Engineer: The target is a DUF559 domain-containing protein from Actinomycetes.

Target sequence: MPIGRVDFFFEDQRAVGEFDGLAKYTKHLRPGQTTEQAVIEEKLREDRIRRAGYGVARWGWRELSEPAEVARRLRRAFG

Starting nanobody, numbered sequentially: QVQLQESGGGLVQAGGSLRLSCAASGTSNNFDAFGWYRQAPGKERELVAGIMLNGNTVYADSVKGRFTISRDNAKNTVYLQMNSLKPEDTAVYYCAVLRVDGSYGGDPYSYWGQGTQVTVSS

Here is the predicted structure of the unmutated complex.
Amino acid sequence: MPIGRVDFFFEDQRAVGEFDGLAKYTKHLRPGQTTEQAVIEEKLREDRIRRAGYGVARWGWRELSEPAEVARRLRRAFG
Amino acid sequence: QVQLQESGGGLVQAGGSLRLSCAASGTSNNFDAFGWYRQAPGKERELVAGIMLNGNTVYADSVKGRFTISRDNAKNTVYLQMNSLKPEDTAVYYCAVLRVDGSYGGDPYSYWGQGTQVTVSS
Repeated sequence: MPIGRVDFFFEDQRAVGEFDGLAKYTKHLRPGQTTEQAVIEEKLREDRIRRAGYGVARWGWRELSEPAEVARRLRRAFG
Repeated sequence: QVQLQESGGGLVQAGGSLRLSCAASGTSNNFDAFGWYRQAPGKERELVAGIMLNGNTVYADSVKGRFTISRDNAKNTVYLQMNSLKPEDTAVYYCAVLRVDGSYGGDPYSYWGQGTQVTVSS
């Protein structure tokens, strides 16, 4: 089953990386979609990714100065 | 070795415009995120604007509507168009990048430029 669009797909490590994930989705609301609905849909999307057997790592603009923290999150997602 | 070179800073009167450029060299890879940060004397460095490889952007509230970030992937260069400049925009402006290898051939890394001074006089 396809997991849909993701920012980074680490197939060998069975993991996904998302940059600025939640803020990105709330900025792209569909017509009639509320912010609360976007948050719920993102949680459901992440759950689908995890149920497909993929780890998930997230980071944002704060982490640009901390690439080691991004690495730690990715390694945790790799399992 | 990746190097970032900022240019386009200078002295401008309030209400004026400047265009900053940041060219990345030493790699053929596109970076996943380019950010413009600024630091005024005695203050902490703050994010001004950011642009991701997919084109998504973010702006500090203080610059929304006045500043525009863009990128030219063929030149591995990011731009910051600064319009309606105010004295409070005076700062050293820094370009920064983050690279996460999609094949994970190495750990994530970031680089920072040396900065370019922007001075807005009243």

Analyst: All structures and outcomes here come from computed predictions, not measurements.

Engineer: What does Met52Leu/Asn56Lys/Leu98Met do to the nanobody?

Analyst: It is predicted to bind more tightly and becomes the template. In CDR3, Met98 keeps the target's Leu64 and adds Pro67 and Val70, perhaps through its longer reach. In CDR2, Leu52 still meets target Phe19 and Trp61, while Lys56 finds no stable partner. No single change can take the credit.

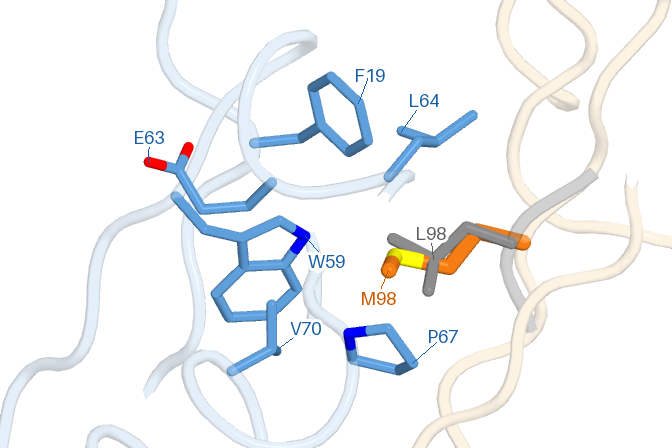
Leu98Met near target Leu64, Pro67 and Val70, with the old side chain gray, the new one orange and target residues blue. These views use one predicted model apiece and draw its polar contacts as dashes; some don't hold up in repeat predictions, and the text doesn't count them.

Engineer: And Phe34Leu/Gly50Met/Ser110Trp on that template?

Analyst: Predicted binding is weaker, so the template stays. CDR3's Ser110 hydrogen-bonds to the target's Leu64 backbone, whereas Trp110 bonds to that of Pro67. The nanobody shifts, pulling its Ala33 off target Phe19 and Trp61. Added bulk at 50 or 110 may displace it.

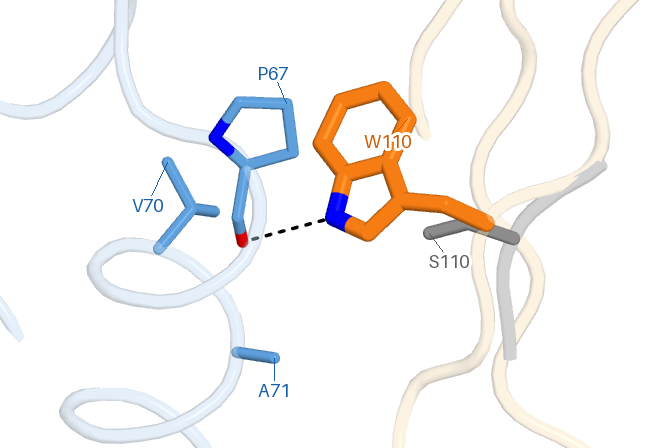
Ser110Trp near target Pro67, Val70 and Ala71, with the old binder laid onto the new pose.

Engineer: How about Asp32Asn/Val100Ile?

Analyst: This design is predicted to bind more weakly. In CDR1, Asn32 rests on target Phe8 as aspartate does. In CDR3, Ile100 keeps target Trp59 but trades Phe8 for Phe10. These modest differences don't explain the loss.

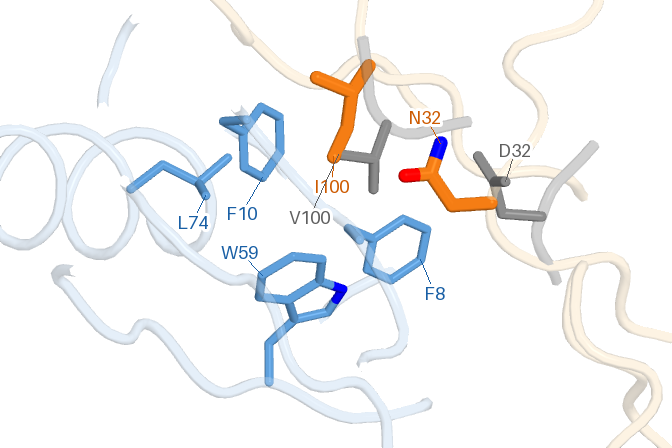
Val100Ile/Asp32Asn near target Phe8, Phe10 and Trp59.

Engineer: What happens with Val58Ile/Val100Ile/Asp107Phe?

Analyst: It is predicted to bind far more weakly, with no reliable placement on the target. Phenylalanine cannot make the salt bridge between the nanobody's Asp107 and target Arg75, which may contribute, but the new contacts are unknown.

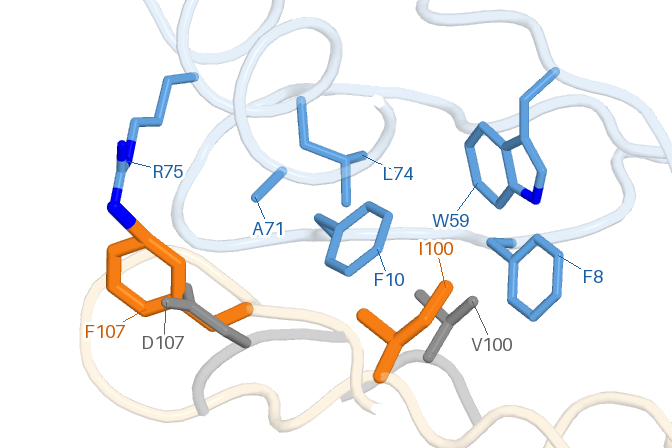
Val100Ile/Asp107Phe near target Phe10, Trp59 and Arg75.

Engineer: What of Val58Glu/Pro108Val?

Analyst: The pair is predicted to bind more tightly and is carried into the template. CDR2's Val58 touches only target Trp61, while Glu58 also reaches Gly21 and hydrogen-bonds to the Leu22 backbone, plausibly anchoring that loop. In CDR3, Val108 keeps target Val70 and Ala71 and exchanges Leu74 for Pro67.

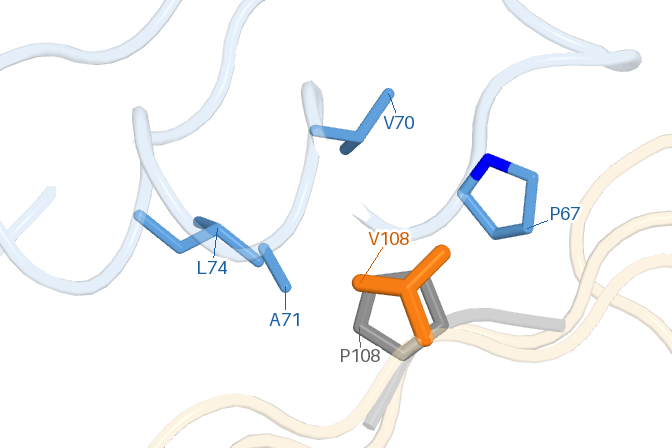
Pro108Val near target Pro67, Val70, Ala71 and Leu74.

Engineer: How does Phe34Leu/Gly102Val/Gly106Leu fare?

Analyst: Predicted binding tightens, making this the template. Two CDR3 glycines gain hydrophobic side chains. Val102 gives up a backbone hydrogen bond to target Gln13 but meets Phe10 and Phe78. Leu106 lies along the target helix at Ala71, Leu74, Arg75 and Phe78, which glycine at most grazes. Covering this greasy surface probably helps, while the nanobody's residue 34 remains peripheral.

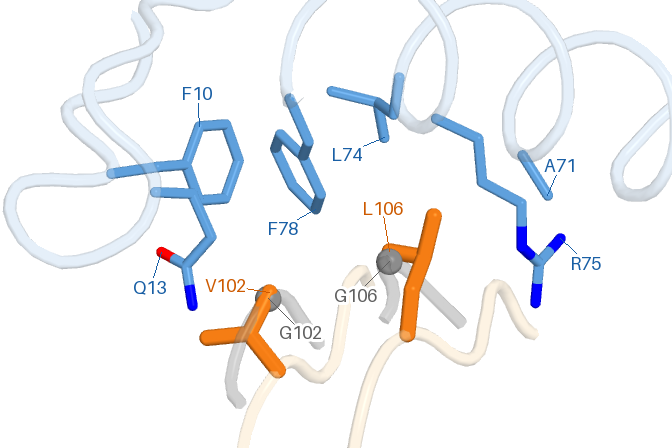
Gly106Leu/Gly102Val near target Phe10, Leu74, Arg75 and Phe78.

Engineer: And Leu52Ile/Glu58Thr/Met98Gly?

Analyst: Predicted binding is about the same, and the template is retained. The nanobody's Ile52 adds target Asp7, and its Thr58 hydrogen-bonds to Trp61 in place of the Leu22 backbone. Gly98 gives up nearly all of methionine's contact with target Leu64 and Val70. Gains and losses may cancel.

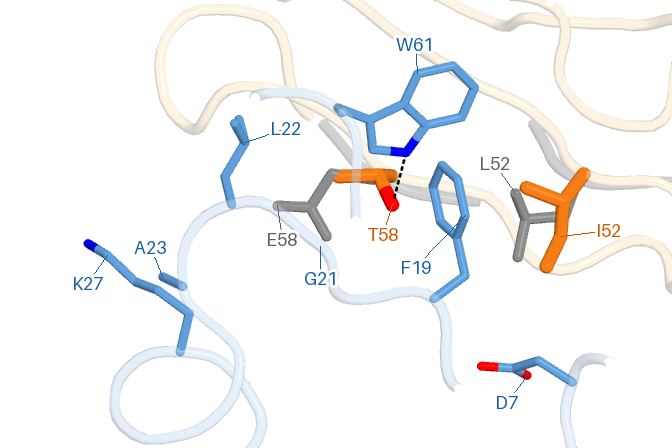
Glu58Thr/Leu52Ile near target Asp7, Phe19, Leu22 and Trp61.

Engineer: What about Ala33Ile/Leu52Ile/Ser110Trp?

Analyst: This one is predicted to bind much more weakly. CDR1's Ile33 adds target Phe8, Trp59 and Leu64 to alanine's Phe19 and Trp61. However, the nanobody's Ile52 loses Trp61, and its Trp112 loses Leu64, which Trp110 now touches. Extra contacts may reflect crowding rather than a better fit.

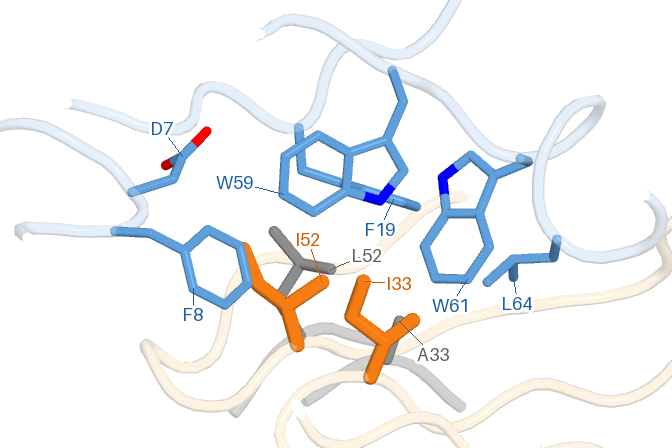
Ala33Ile/Leu52Ile near target Phe8, Phe19, Trp59 and Trp61.

Engineer: Where does Leu52Arg/Val100Ile/Val108Met land?

Analyst: It is predicted to bind far more weakly. The nanobody's Arg52 leaves target Trp61 and bonds to the Phe19 backbone. Its Lys56, which by now bonds to that backbone and forms a salt bridge with target Asp7, loses both links, so the two positive side chains may compete. Ile100 touches more target aromatics, and Met108 keeps valine's partners.

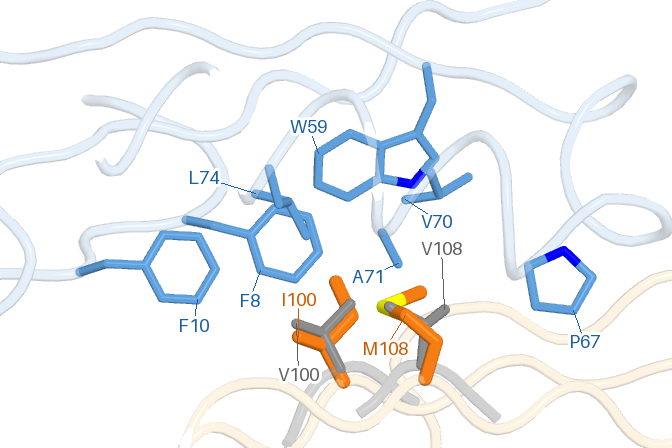
Val108Met/Val100Ile near target Phe10, Trp59, Val70 and Leu74.

Engineer: And with Ile51Val/Leu52Tyr/Glu58Asp, all in CDR2?

Analyst: Predicted binding falls steeply. Tyr52 keeps target Phe19 and Trp61, but the shorter Asp58 bonds to Trp61 instead of the Leu22 backbone, and the nanobody's Lys56 loses its bond to Phe19. Threonine makes a similar switch at 58 in a design that holds steady, so that switch alone seems insufficient.

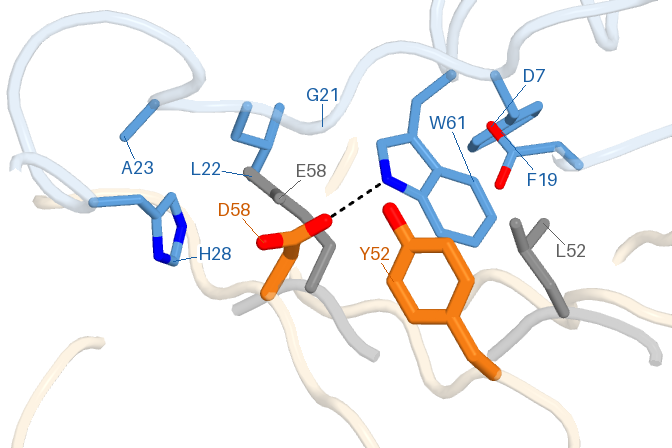
Glu58Asp/Leu52Tyr near target Phe19, Leu22 and Trp61.

Engineer: What does Asp32Thr/Gly50Lys/Tyr59Glu do?

Analyst: The design is predicted to bind much more weakly. CDR2's Lys50 presses against target Trp61 and bonds to the Phe19 backbone, while the nanobody's Leu52 loses Trp61 and its Lys56 and Glu58 lose their bonds to the target backbone. Glycine may leave room these neighbours need. Thr32 also mostly leaves target Phe8, and Glu59 loses the backbone bond to target Lys27.

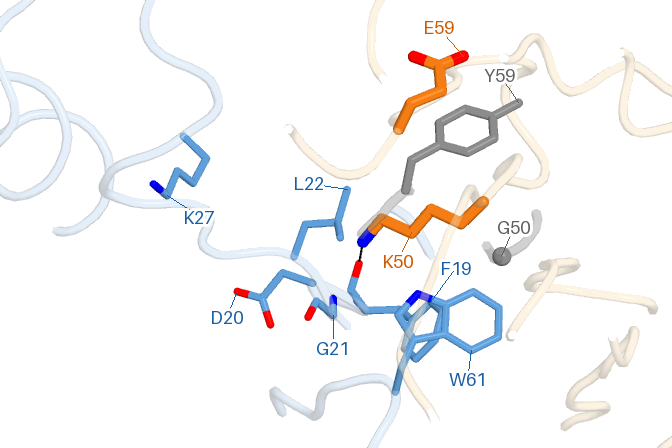
Gly50Lys/Tyr59Glu near target Phe19, Lys27 and Trp61.

Engineer: How about Asp32Gly/Ile51Trp/Leu106Asp?

Analyst: Weaker binding is predicted. The nanobody's Asp106 forms a salt bridge with target Arg75 but abandons Ala71, Leu74 and Phe78, suggesting that a charge pair poorly replaces hydrophobic cover here. Gly32 also loses target Phe8, and the nanobody's Lys56 loses both polar links.

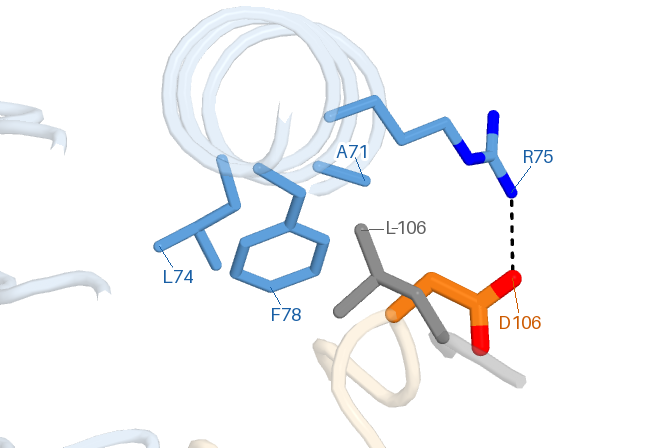
Leu106Asp near target Ala71, Leu74, Arg75 and Phe78.

Engineer: What comes of Leu34Ile/Gly35Asp/Ile51Trp?

Analyst: It is predicted to bind far more weakly, and its position on the target is uncertain. In the template, all three residues only brush target Trp61. A charge at 35 or bulk at 51 might disturb the nanobody's own packing, though no contacts are available to support that.

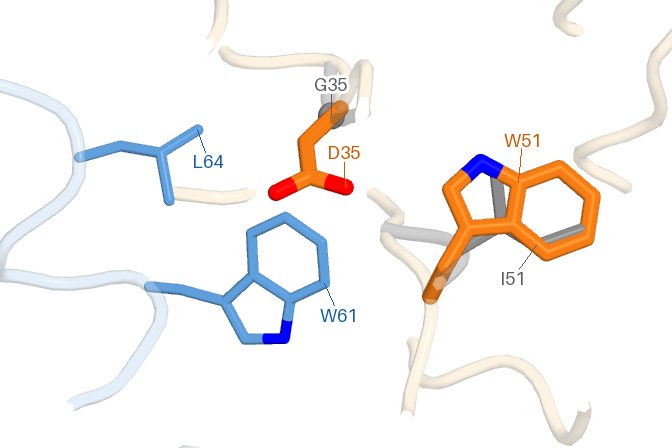
Gly35Asp/Ile51Trp near target Trp61 and Leu64, with the variant laid onto the earlier design's pose.

Engineer: And Asp32Glu/Ile51Phe/Val102Tyr?

Analyst: Here predicted binding weakens sharply. The nanobody's Tyr102 keeps target Phe10 but loses Phe78, perhaps being too large to sit between them. Glu32 retains target Phe8, and Phe51 scarcely meets the target. As in the Ile51Trp design with Asp106, the nanobody's Lys56 loses its links, hinting that a large ring at 51 unsettles CDR2.

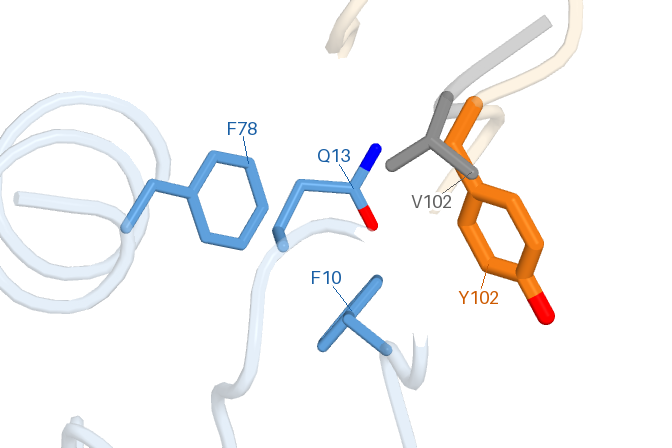
Val102Tyr near target Phe10, Gln13 and Phe78.

Engineer: What about Asn30Ser/Met98Glu?

Analyst: Predicted binding is essentially unchanged, so neither change is kept. CDR1's residue 30 has no lasting target contact either way. The nanobody's Glu98 keeps target Leu64, loses Val70 and gains a hydrogen bond to Trp59. Together with the glycine result, this suggests that position 98 is tolerant.

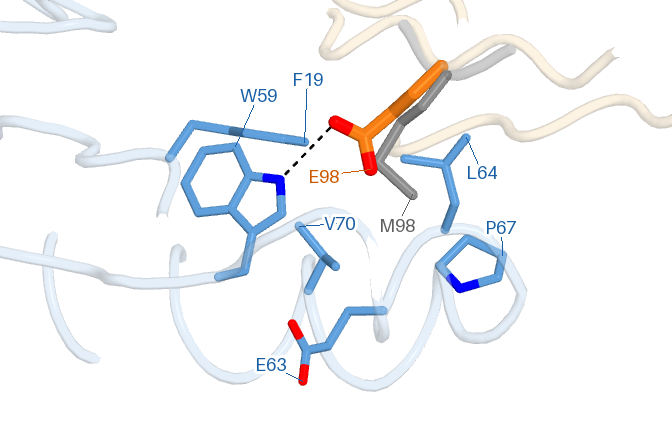
Met98Glu near target Trp59, Leu64 and Val70.

Engineer: How does Leu34Met/Glu58Val/Met98Leu compare?

Analyst: It is predicted to bind more weakly than the template. Back at valine, the nanobody's residue 58 keeps only target Trp61, losing Gly21 and the Leu22 backbone bond. Leu98 loses target Val70, and Met34 stays peripheral. Given the apparent tolerance at 98, the lost polar anchor is the likelier cause.

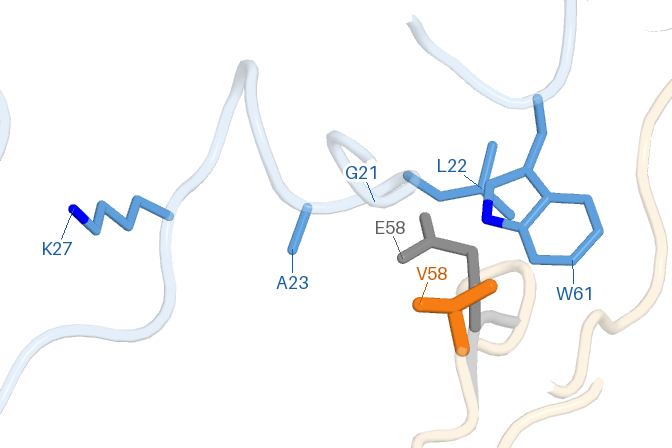
Glu58Val near target Gly21, Leu22 and Trp61.

Engineer: And Gly50Gln/Ile51Leu/Val97Ser?

Analyst: This design is predicted to bind much more weakly. The nanobody's Gln50 reaches target Phe19, while its Leu52 and Glu58 both lose their packing against Trp61, again suggesting crowding at 50. Leu51 and Ser97 lose what were only faint target contacts.

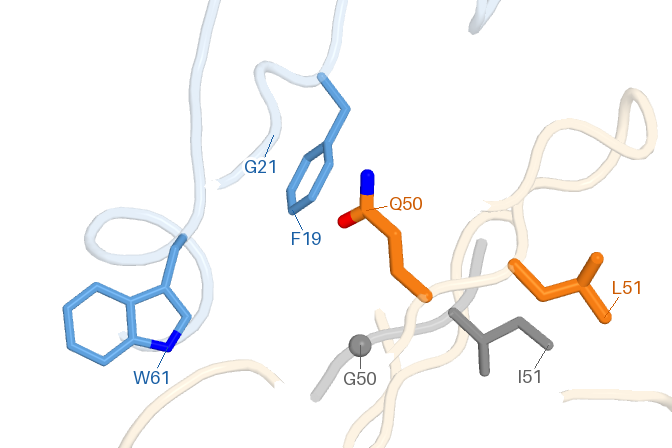
Gly50Gln/Ile51Leu near target Phe19, Gly21 and Trp61.

Engineer: Which design is best overall?

Analyst: It is the template carrying Phe34Leu/Met52Leu/Asn56Lys/Val58Glu/Leu98Met/Gly102Val/Gly106Leu/Pro108Val. It is predicted to bind far more tightly than the starting nanobody, with moderate confidence in the modelled interface.

Its sequence is: QVQLQESGGGLVQAGGSLRLSCAASGTSNNFDALGWYRQAPGKERELVAGILLNGKTEYADSVKGRFTISRDNAKNTVYLQMNSLKPEDTAVYYCAVMRVDVSYGLDVYSYWGQGTQVTVSS

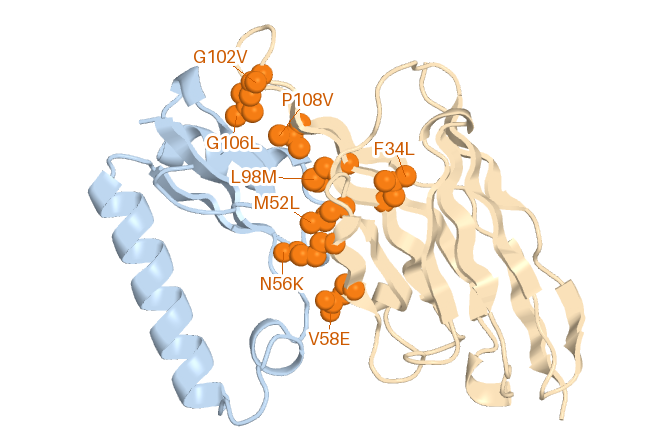
The final complex, with the target pale blue, the binder pale orange and side chains that differ from the start as orange spheres.

Engineer: What does this target want from a binder?

Analyst: The predictions favor covering two hydrophobic patches. On one, the nanobody's small Ala33 and aliphatic Leu52 meet target Phe19 and Trp61, with framework Leu47 also against Trp61. On the other, CDR3's aliphatic Val100, Val102, Leu106 and Val108 cover target Phe10 and the helix from Pro67 to Phe78.

They also favor polar anchors around those patches: the nanobody's Lys56 to target Asp7 and the Phe19 backbone, Glu58 to the Leu22 backbone, Tyr37 to the Trp61 backbone and Ser110 to the Leu64 backbone. Threonine appears workable at 58, and position 98 accepts varied chemistry.

The predictions argue against any side chain at the nanobody's Gly50, extra bulk at 33, 100 or 110, rings at 51, 52 or 102, and charge at 35, 52 or 106. Replacing Asp32 or Ile51 never features in an improved design. Every design combines changes, so these preferences are inferences rather than isolated effects.